# Minibinder mutations against a Leuconostoc PTS IIA component

The target is the cellobiose-specific PTS system IIA component from Leuconostoc.

Target sequence: MDMNSKYDLTNDAMQIIVWAGDARQLIMTALEKIAQHQFSKTRSLLDEAESLLNNAHKIQSRYMSLEASGTHIPYSVLFNHAQDSLMITMSELNIAKKMSIIMKSEVKNHE

Starting binder sequence: SKGFDELIAKVKAAKKEAREHGMTGFAELFQDIEAFVEKFKAKFEAMEDDDPALKKALEDEVHRDLAEIFQDVLKGFKSSS

In silico complex, binder last:
């Protein structure tokens, strides 16, 4: 089954959760540094978080491709939770990127 | 739920304050957070309650994460205003 299967919902869900969780920690650290006007480390933290989220998103994209090609993917509470965690963390990354731009602009232009 | 409603109210107040200060960038961030909290509130309200303990644990986790994002953005806004 495993070697002939196109997917493993439990394993894939856990991998998404782990990658999203690791990315979330990096993003939260970056947000703290942005709030303190410490921008030098922010880019590397957010870049690493984005790399982890890209890995998780590749799993999600594989499932979307399987469904689009006619494979029935059964409902999984764990996988649905993993997708929610990924969506939340990707939004957190986008918010942190926007906040970094805003905070840099505010410091530079604010007397 | 009441936790999400309380968070939405706080985000709306912060968004209003940012607009009053002409801080359009932060107002847009608070708008994004508000929409995100509303989305998950609706998701959990529509969710089947076959496993109430699991549903509550997921709601609490999501609420905690969204509240943390809001607090960090709020800190940035207060330090800039």

Every structure and effect described here comes from a computed prediction of the complex, not from measurement.

## Candidate 1: I69R

I69R, on binder helix 3, is computed to be unfavorable relative to the starting design. Arginine keeps isoleucine's contacts with target E92 and I95 and adds a hydrogen bond to target S91. That bond may not repay the cost of partly burying a charge.

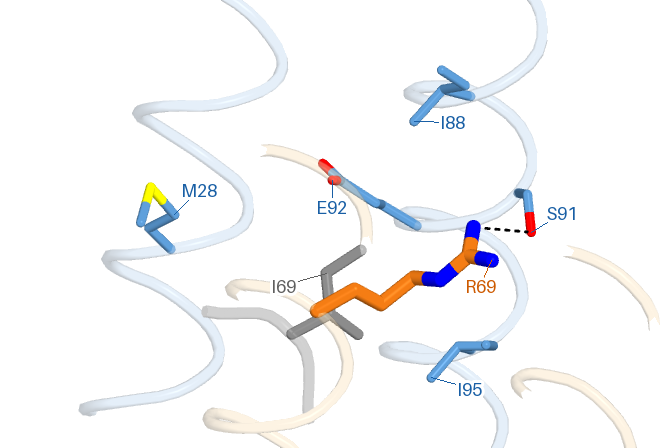
I69R near target S91, E92 and I95, with the old side chain gray, the new one orange and target residues blue. Each close-up shows one of several predicted models, with close polar atoms joined by dashes; only those that persist from model to model count as bonds in the text.

## Candidate 2: V62W

Computed binding goes down with V62W on helix 3. Valine rests against target I88, and tryptophan also reaches target D84. The large ring may be a poor fit for a space that suits a compact side chain.

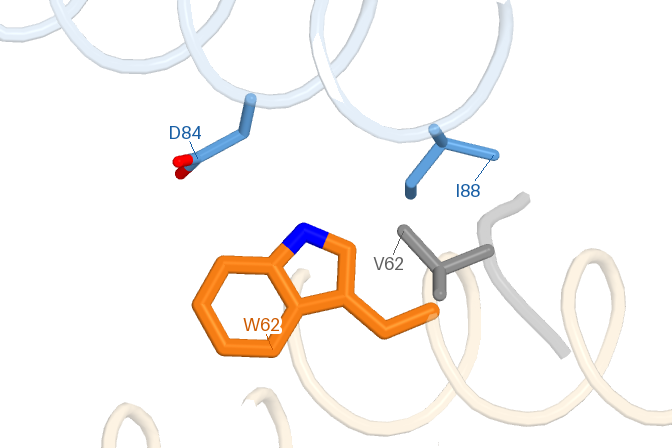
V62W beside target D84 and I88.

## Candidate 3: I69Y

I69Y is predicted to be highly advantageous, making this the best design so far. Tyrosine retains the contacts with target E92 and I95, extends to L31, and hydrogen bonds to the target backbone at E92 and A96. Binder F26 also gains contact with target M99, and binder D32 with target I95. The ring probably fills nonpolar space while its hydroxyl anchors it.

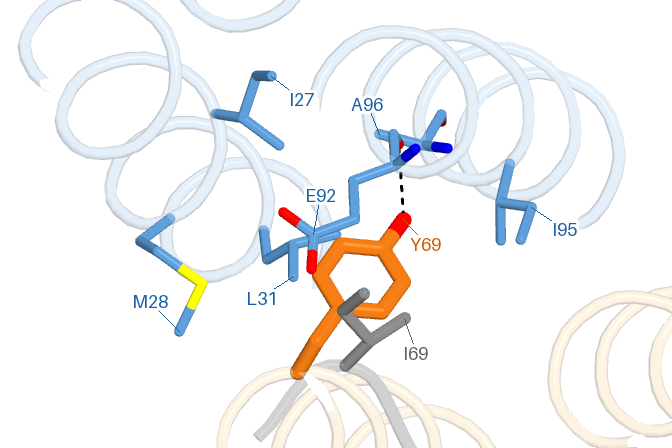
I69Y among target L31, E92, I95 and A96.

## Candidate 4: Y69L

With Y69L, computed binding goes down, so tyrosine stays. Leucine still touches target E92 and I95 but loses L31 and the backbone hydrogen bonds, and the contacts just gained by binder F26 and D32 disappear. Hydrophobicity alone does not seem to replace tyrosine's reach and polar tip.

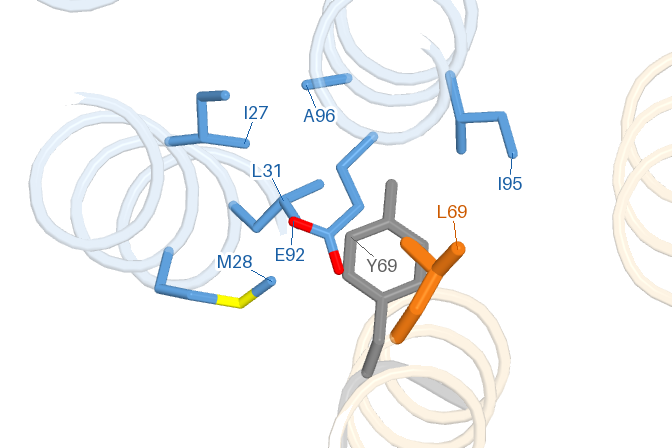
Y69L with target L31, E92, I95 and A96.

## Candidate 5: K43T

K43T, on helix 2, is predicted to be very damaging. In the best design so far, lysine forms a salt bridge with target D84 and a hydrogen bond to target N80. Threonine, short and neutral, makes no lasting contact with the target, which suggests that this site needs length and positive charge.

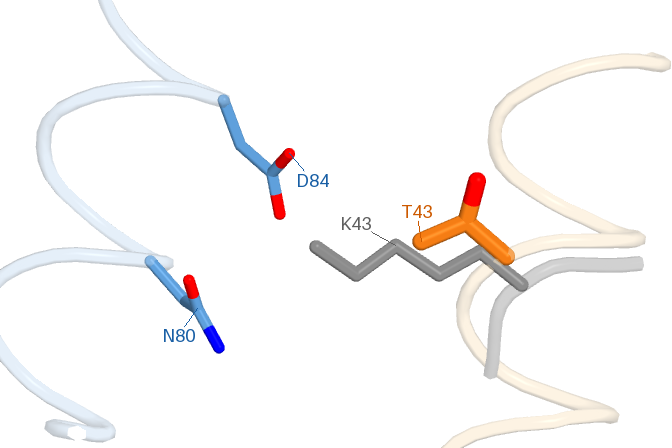
K43T opposite target N80 and D84.

## Candidate 6: D65Q

Computed binding goes down sharply with D65Q on helix 3. Glutamine keeps a backbone hydrogen bond with target R24, touches I88 and hydrogen bonds to T89, but gives up aspartate's salt bridge to R24. That pairing appears to outweigh both the new contacts and any relief from repulsion by target E92.

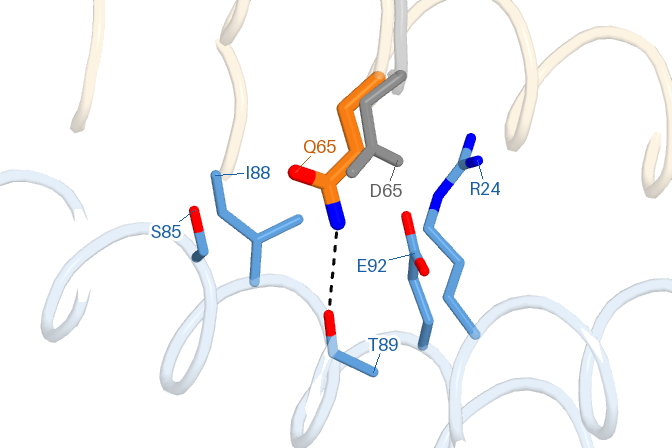
D65Q among target R24, I88, T89 and E92.

## Candidate 7: D65L

D65L is computed to be strongly unfavorable. Leucine also gains target I88 at the expense of the salt bridge, and binder R64 now lies close to the similarly charged target R24. Since polar and nonpolar replacements both fare badly, aspartate's charge is probably what matters.

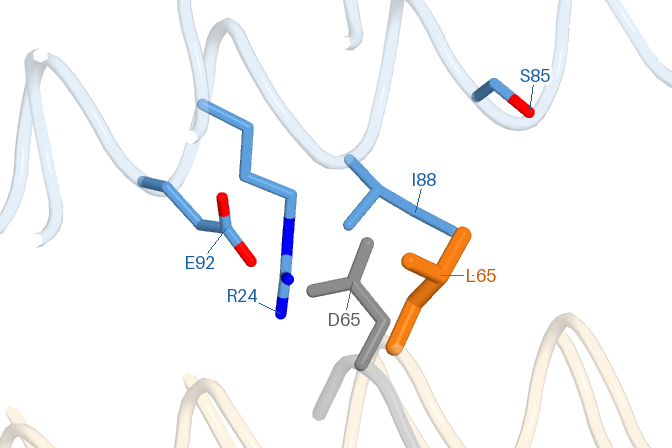
D65L near target R24, I88 and E92.

## Candidate 8: L29E

L29E, on helix 2, is predicted to be severely damaging. Leucine nestles among target I95, K98, M99 and I102, whereas the glutamate variant cannot be placed reliably on the target. Its contacts are therefore unknown, but burying a carboxylate in this largely nonpolar patch is likely to be costly.

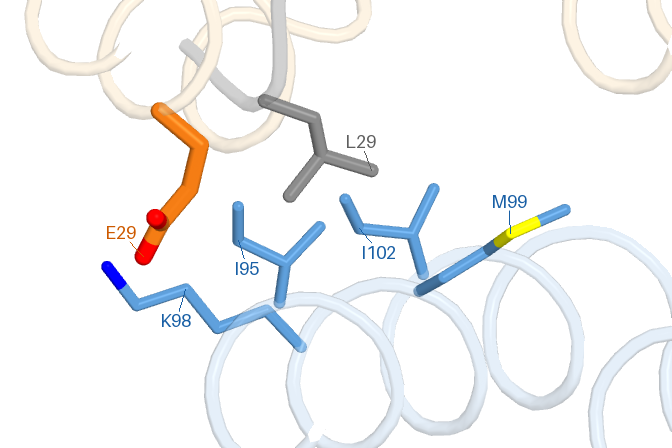
L29E laid onto the earlier design's pose, with target I95, K98, M99 and I102.

## Candidate 9: F40E

Computed binding goes up with F40E on helix 2, and the mutation is carried forward with I69Y. Phenylalanine lies against target D84, M87 and I88. Glutamate keeps the I88 contact but brings its negative charge near D84. Elsewhere, binder I33 gains target I95, binder D65 is no longer close to target E92, and binder K43 loses its bond to target N80. These mixed changes do not clearly explain the gain.

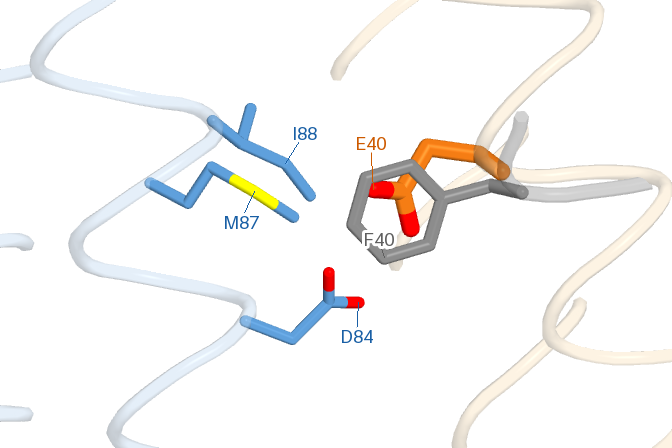
F40E beside target D84, M87 and I88.

## Candidate 10: Y69R

Y69R is computed to be highly unfavorable. Arginine forms a salt bridge with target E92 but loses tyrosine's packing against L31 and I95, along with its bonds to the target backbone. As with I69R, a new polar interaction seems insufficient to make a flexible, charged side chain suit this site.

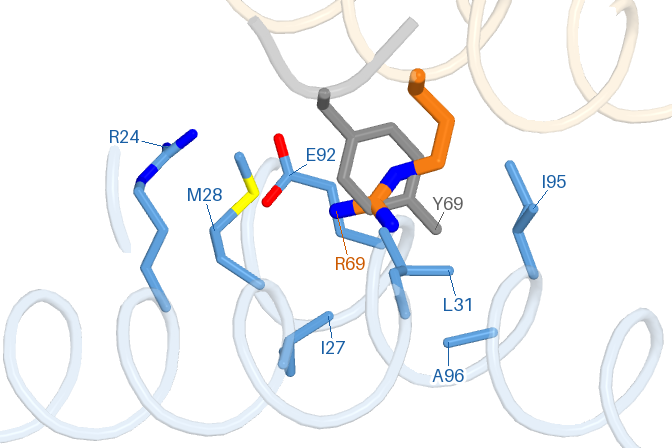
Y69R among target L31, E92, I95 and A96.

## Candidate 11: D72W

On helix 3, D72W is predicted to be damaging. Aspartate touches target M28 and L31, while tryptophan trades M28 for target E32. Binder D65 also sits near target E92 again. The added bulk seems to redistribute contact without improving the fit.

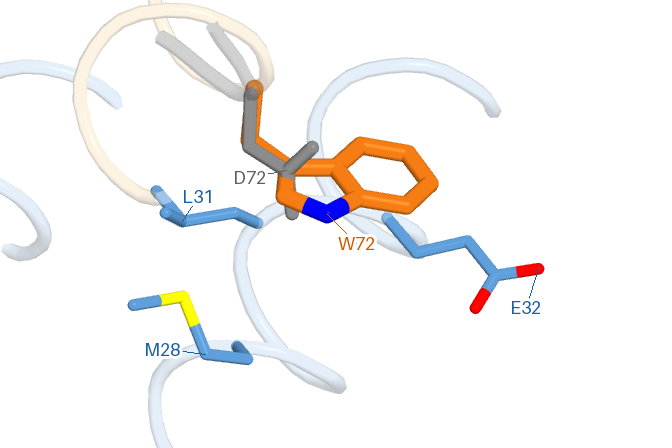
D72W with target M28, L31 and E32.

## Candidate 12: L58S

L58S, on helix 3, sends computed binding steeply down. Leucine leans on target H81, but serine holds no consistent contact and the binder shifts position. Binder L29 also loses target K98, and binder D32 loses target I95, so a substantial side chain at 58 may help seat the whole interface.

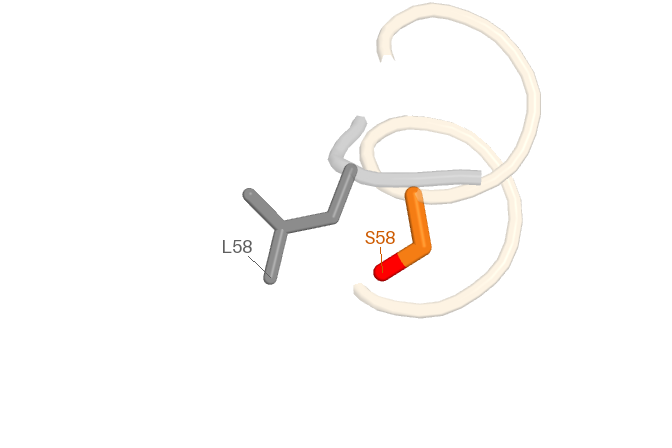
L58S, with the old binder laid onto the new pose.

## Candidate 13: S80D

S80D, near the end of helix 3, is predicted to be tolerated, with essentially no change, and is not carried forward. Serine and aspartate both touch target M103, and the added charge finds no partner.

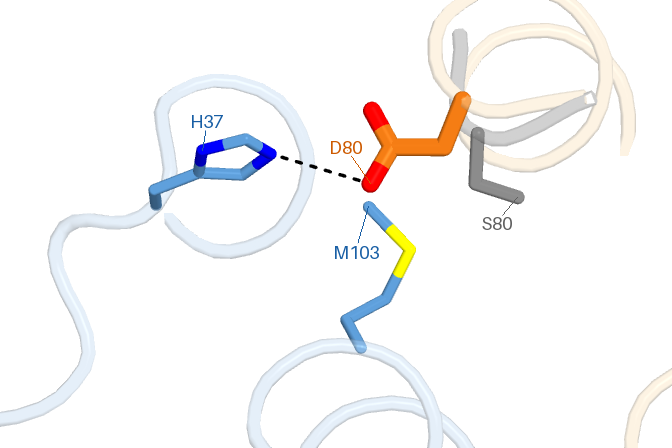
S80D near target H37 and M103.

## Candidate 14: L54F

The helix 3 mutation L54F is computed to be very unfavorable. Leucine contacts target V77, whereas phenylalanine meets target H81 instead, and the salt bridge between binder K43 and target D84 is lost. The ring may disturb how this end of the binder sits.

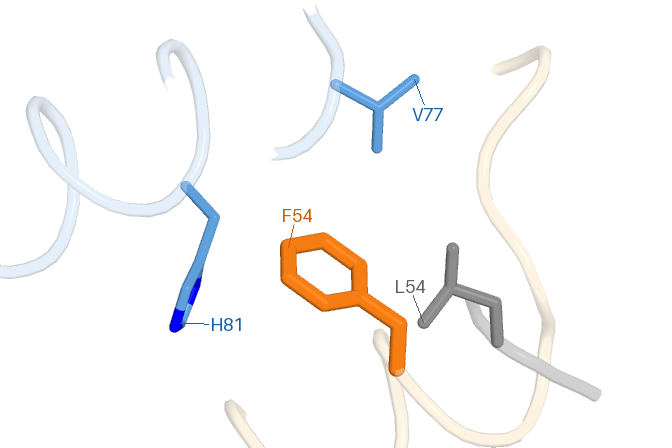
L54F beside target V77 and H81.

## Candidate 15: V73W

Computed binding goes far down with V73W on helix 3. Valine touches both target L31 and M99, but tryptophan keeps only M99. The binder shifts, and its F26 loses target M99 and M103. The bulky ring probably wedges the surfaces apart.

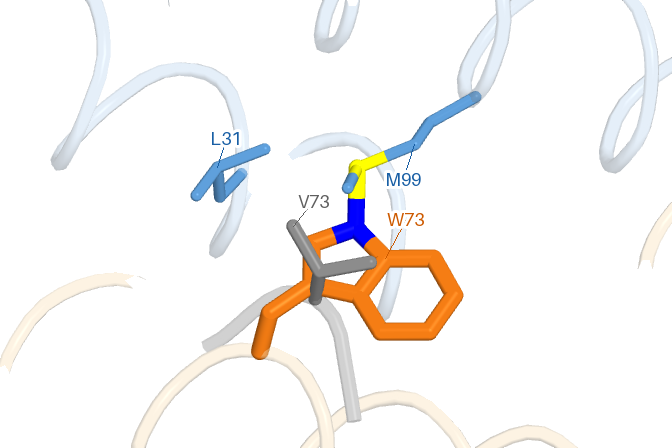
V73W against target L31 and M99.

## Candidate 16: F36L

F36L, on helix 2, is computed to be favorable and joins I69Y and F40E in the best design so far. Phenylalanine at this stage contacts target I88 and S91, and leucine keeps both while adding M87. A smaller aliphatic side chain may settle more easily against the target helix.

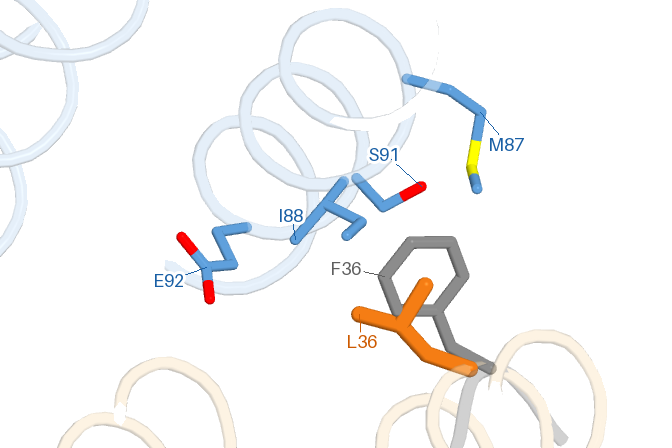
F36L with target M87, I88 and S91.

## Candidate 17: L58Y

L58Y leaves computed binding about level, so leucine stays. Tyrosine preserves the contact with target H81 and adds V77 without evident benefit. Taken with L58S, this suggests that covering H81 matters more than whether the side chain is aliphatic or aromatic.

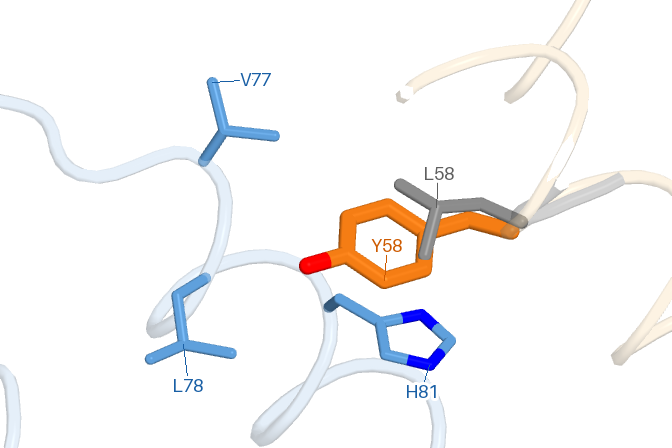
L58Y near target V77, L78 and H81.

## Candidate 18: L36V

L36V is predicted to be tolerated but neutral, and leucine is retained. Valine only grazes target S91 and loses M87 and I88. Because this costs so little, the benefit of F36L may come more from removing the ring than from reaching M87.

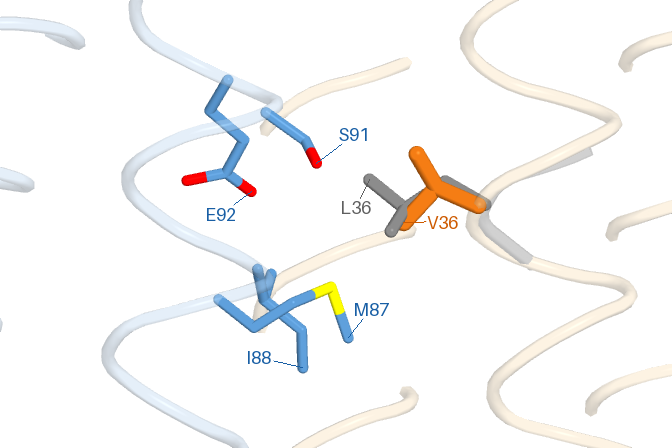
L36V opposite target M87, I88 and S91.

## Candidate 19: E40D

E40D is computed to be strongly unfavorable. Glutamate rests against target I88, while the aspartate variant yields no dependable arrangement of the complex. A shorter side chain might lose that packing and hold its charge awkwardly near target D84, but there are no reliable contacts to confirm this.

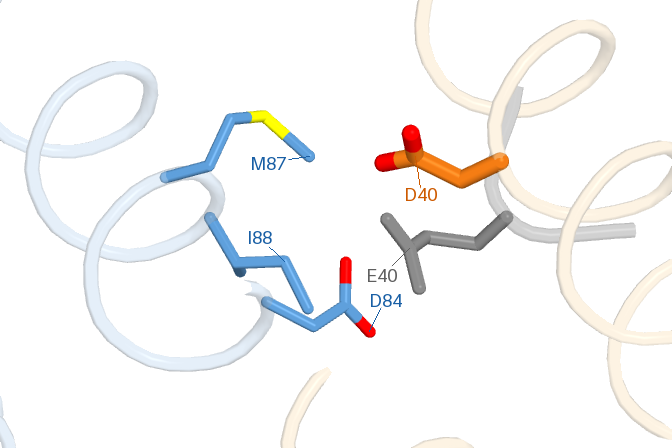
E40D laid onto the earlier design's pose, with target D84, M87 and I88.

## The resulting design: F36L, F40E and I69Y

The best design overall is candidate 16, which carries F36L, F40E and I69Y. Its computed binding is far better than that of the starting design, and its interface is predicted with confidence.

Final binder sequence: SKGFDELIAKVKAAKKEAREHGMTGFAELFQDIEALVEKEKAKFEAMEDDDPALKKALEDEVHRDLAEYFQDVLKGFKSSS

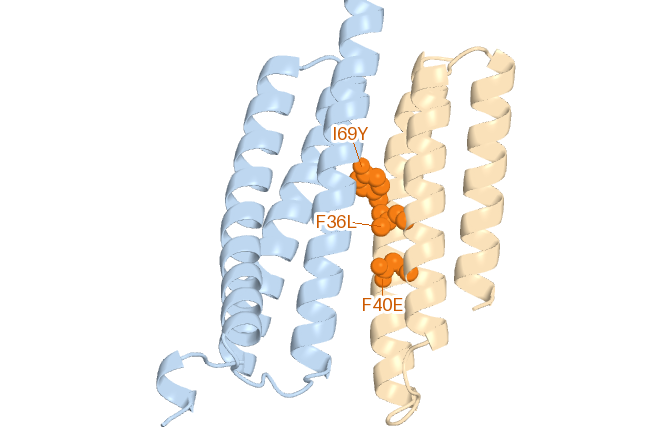
The final complex, with the target pale blue, the binder pale orange, and the side chains from F36L, F40E and I69Y as orange spheres.

## What this target wants from a binder

The predictions favor two binder helices covering a mostly nonpolar target surface that includes L31, M87, I88, I95, M99 and I102. The largest gain comes from tyrosine at binder position 69, which combines packing with hydrogen bonds to the target backbone. Around it, the favored binder residues are leucine at 29 and 54, leucine or valine at 36, leucine or tyrosine at 58, and valine at 62 and 73.

Among charged residues, the predictions favor binder K43 opposite target D84 and binder D65 beside target R24, although in the final model binder E68 supplies the salt bridge to R24. Position 40 prefers glutamate to phenylalanine or aspartate, for reasons the contacts leave unclear.

On the binder, the predictions argue against large rings at 54, 62, 72 and 73, a charge at 29 or 69, short polar side chains at 43 and 58, and removal of the acid at 65. Additional contacts alone are a poor guide, since several candidates gain them while computed binding goes down.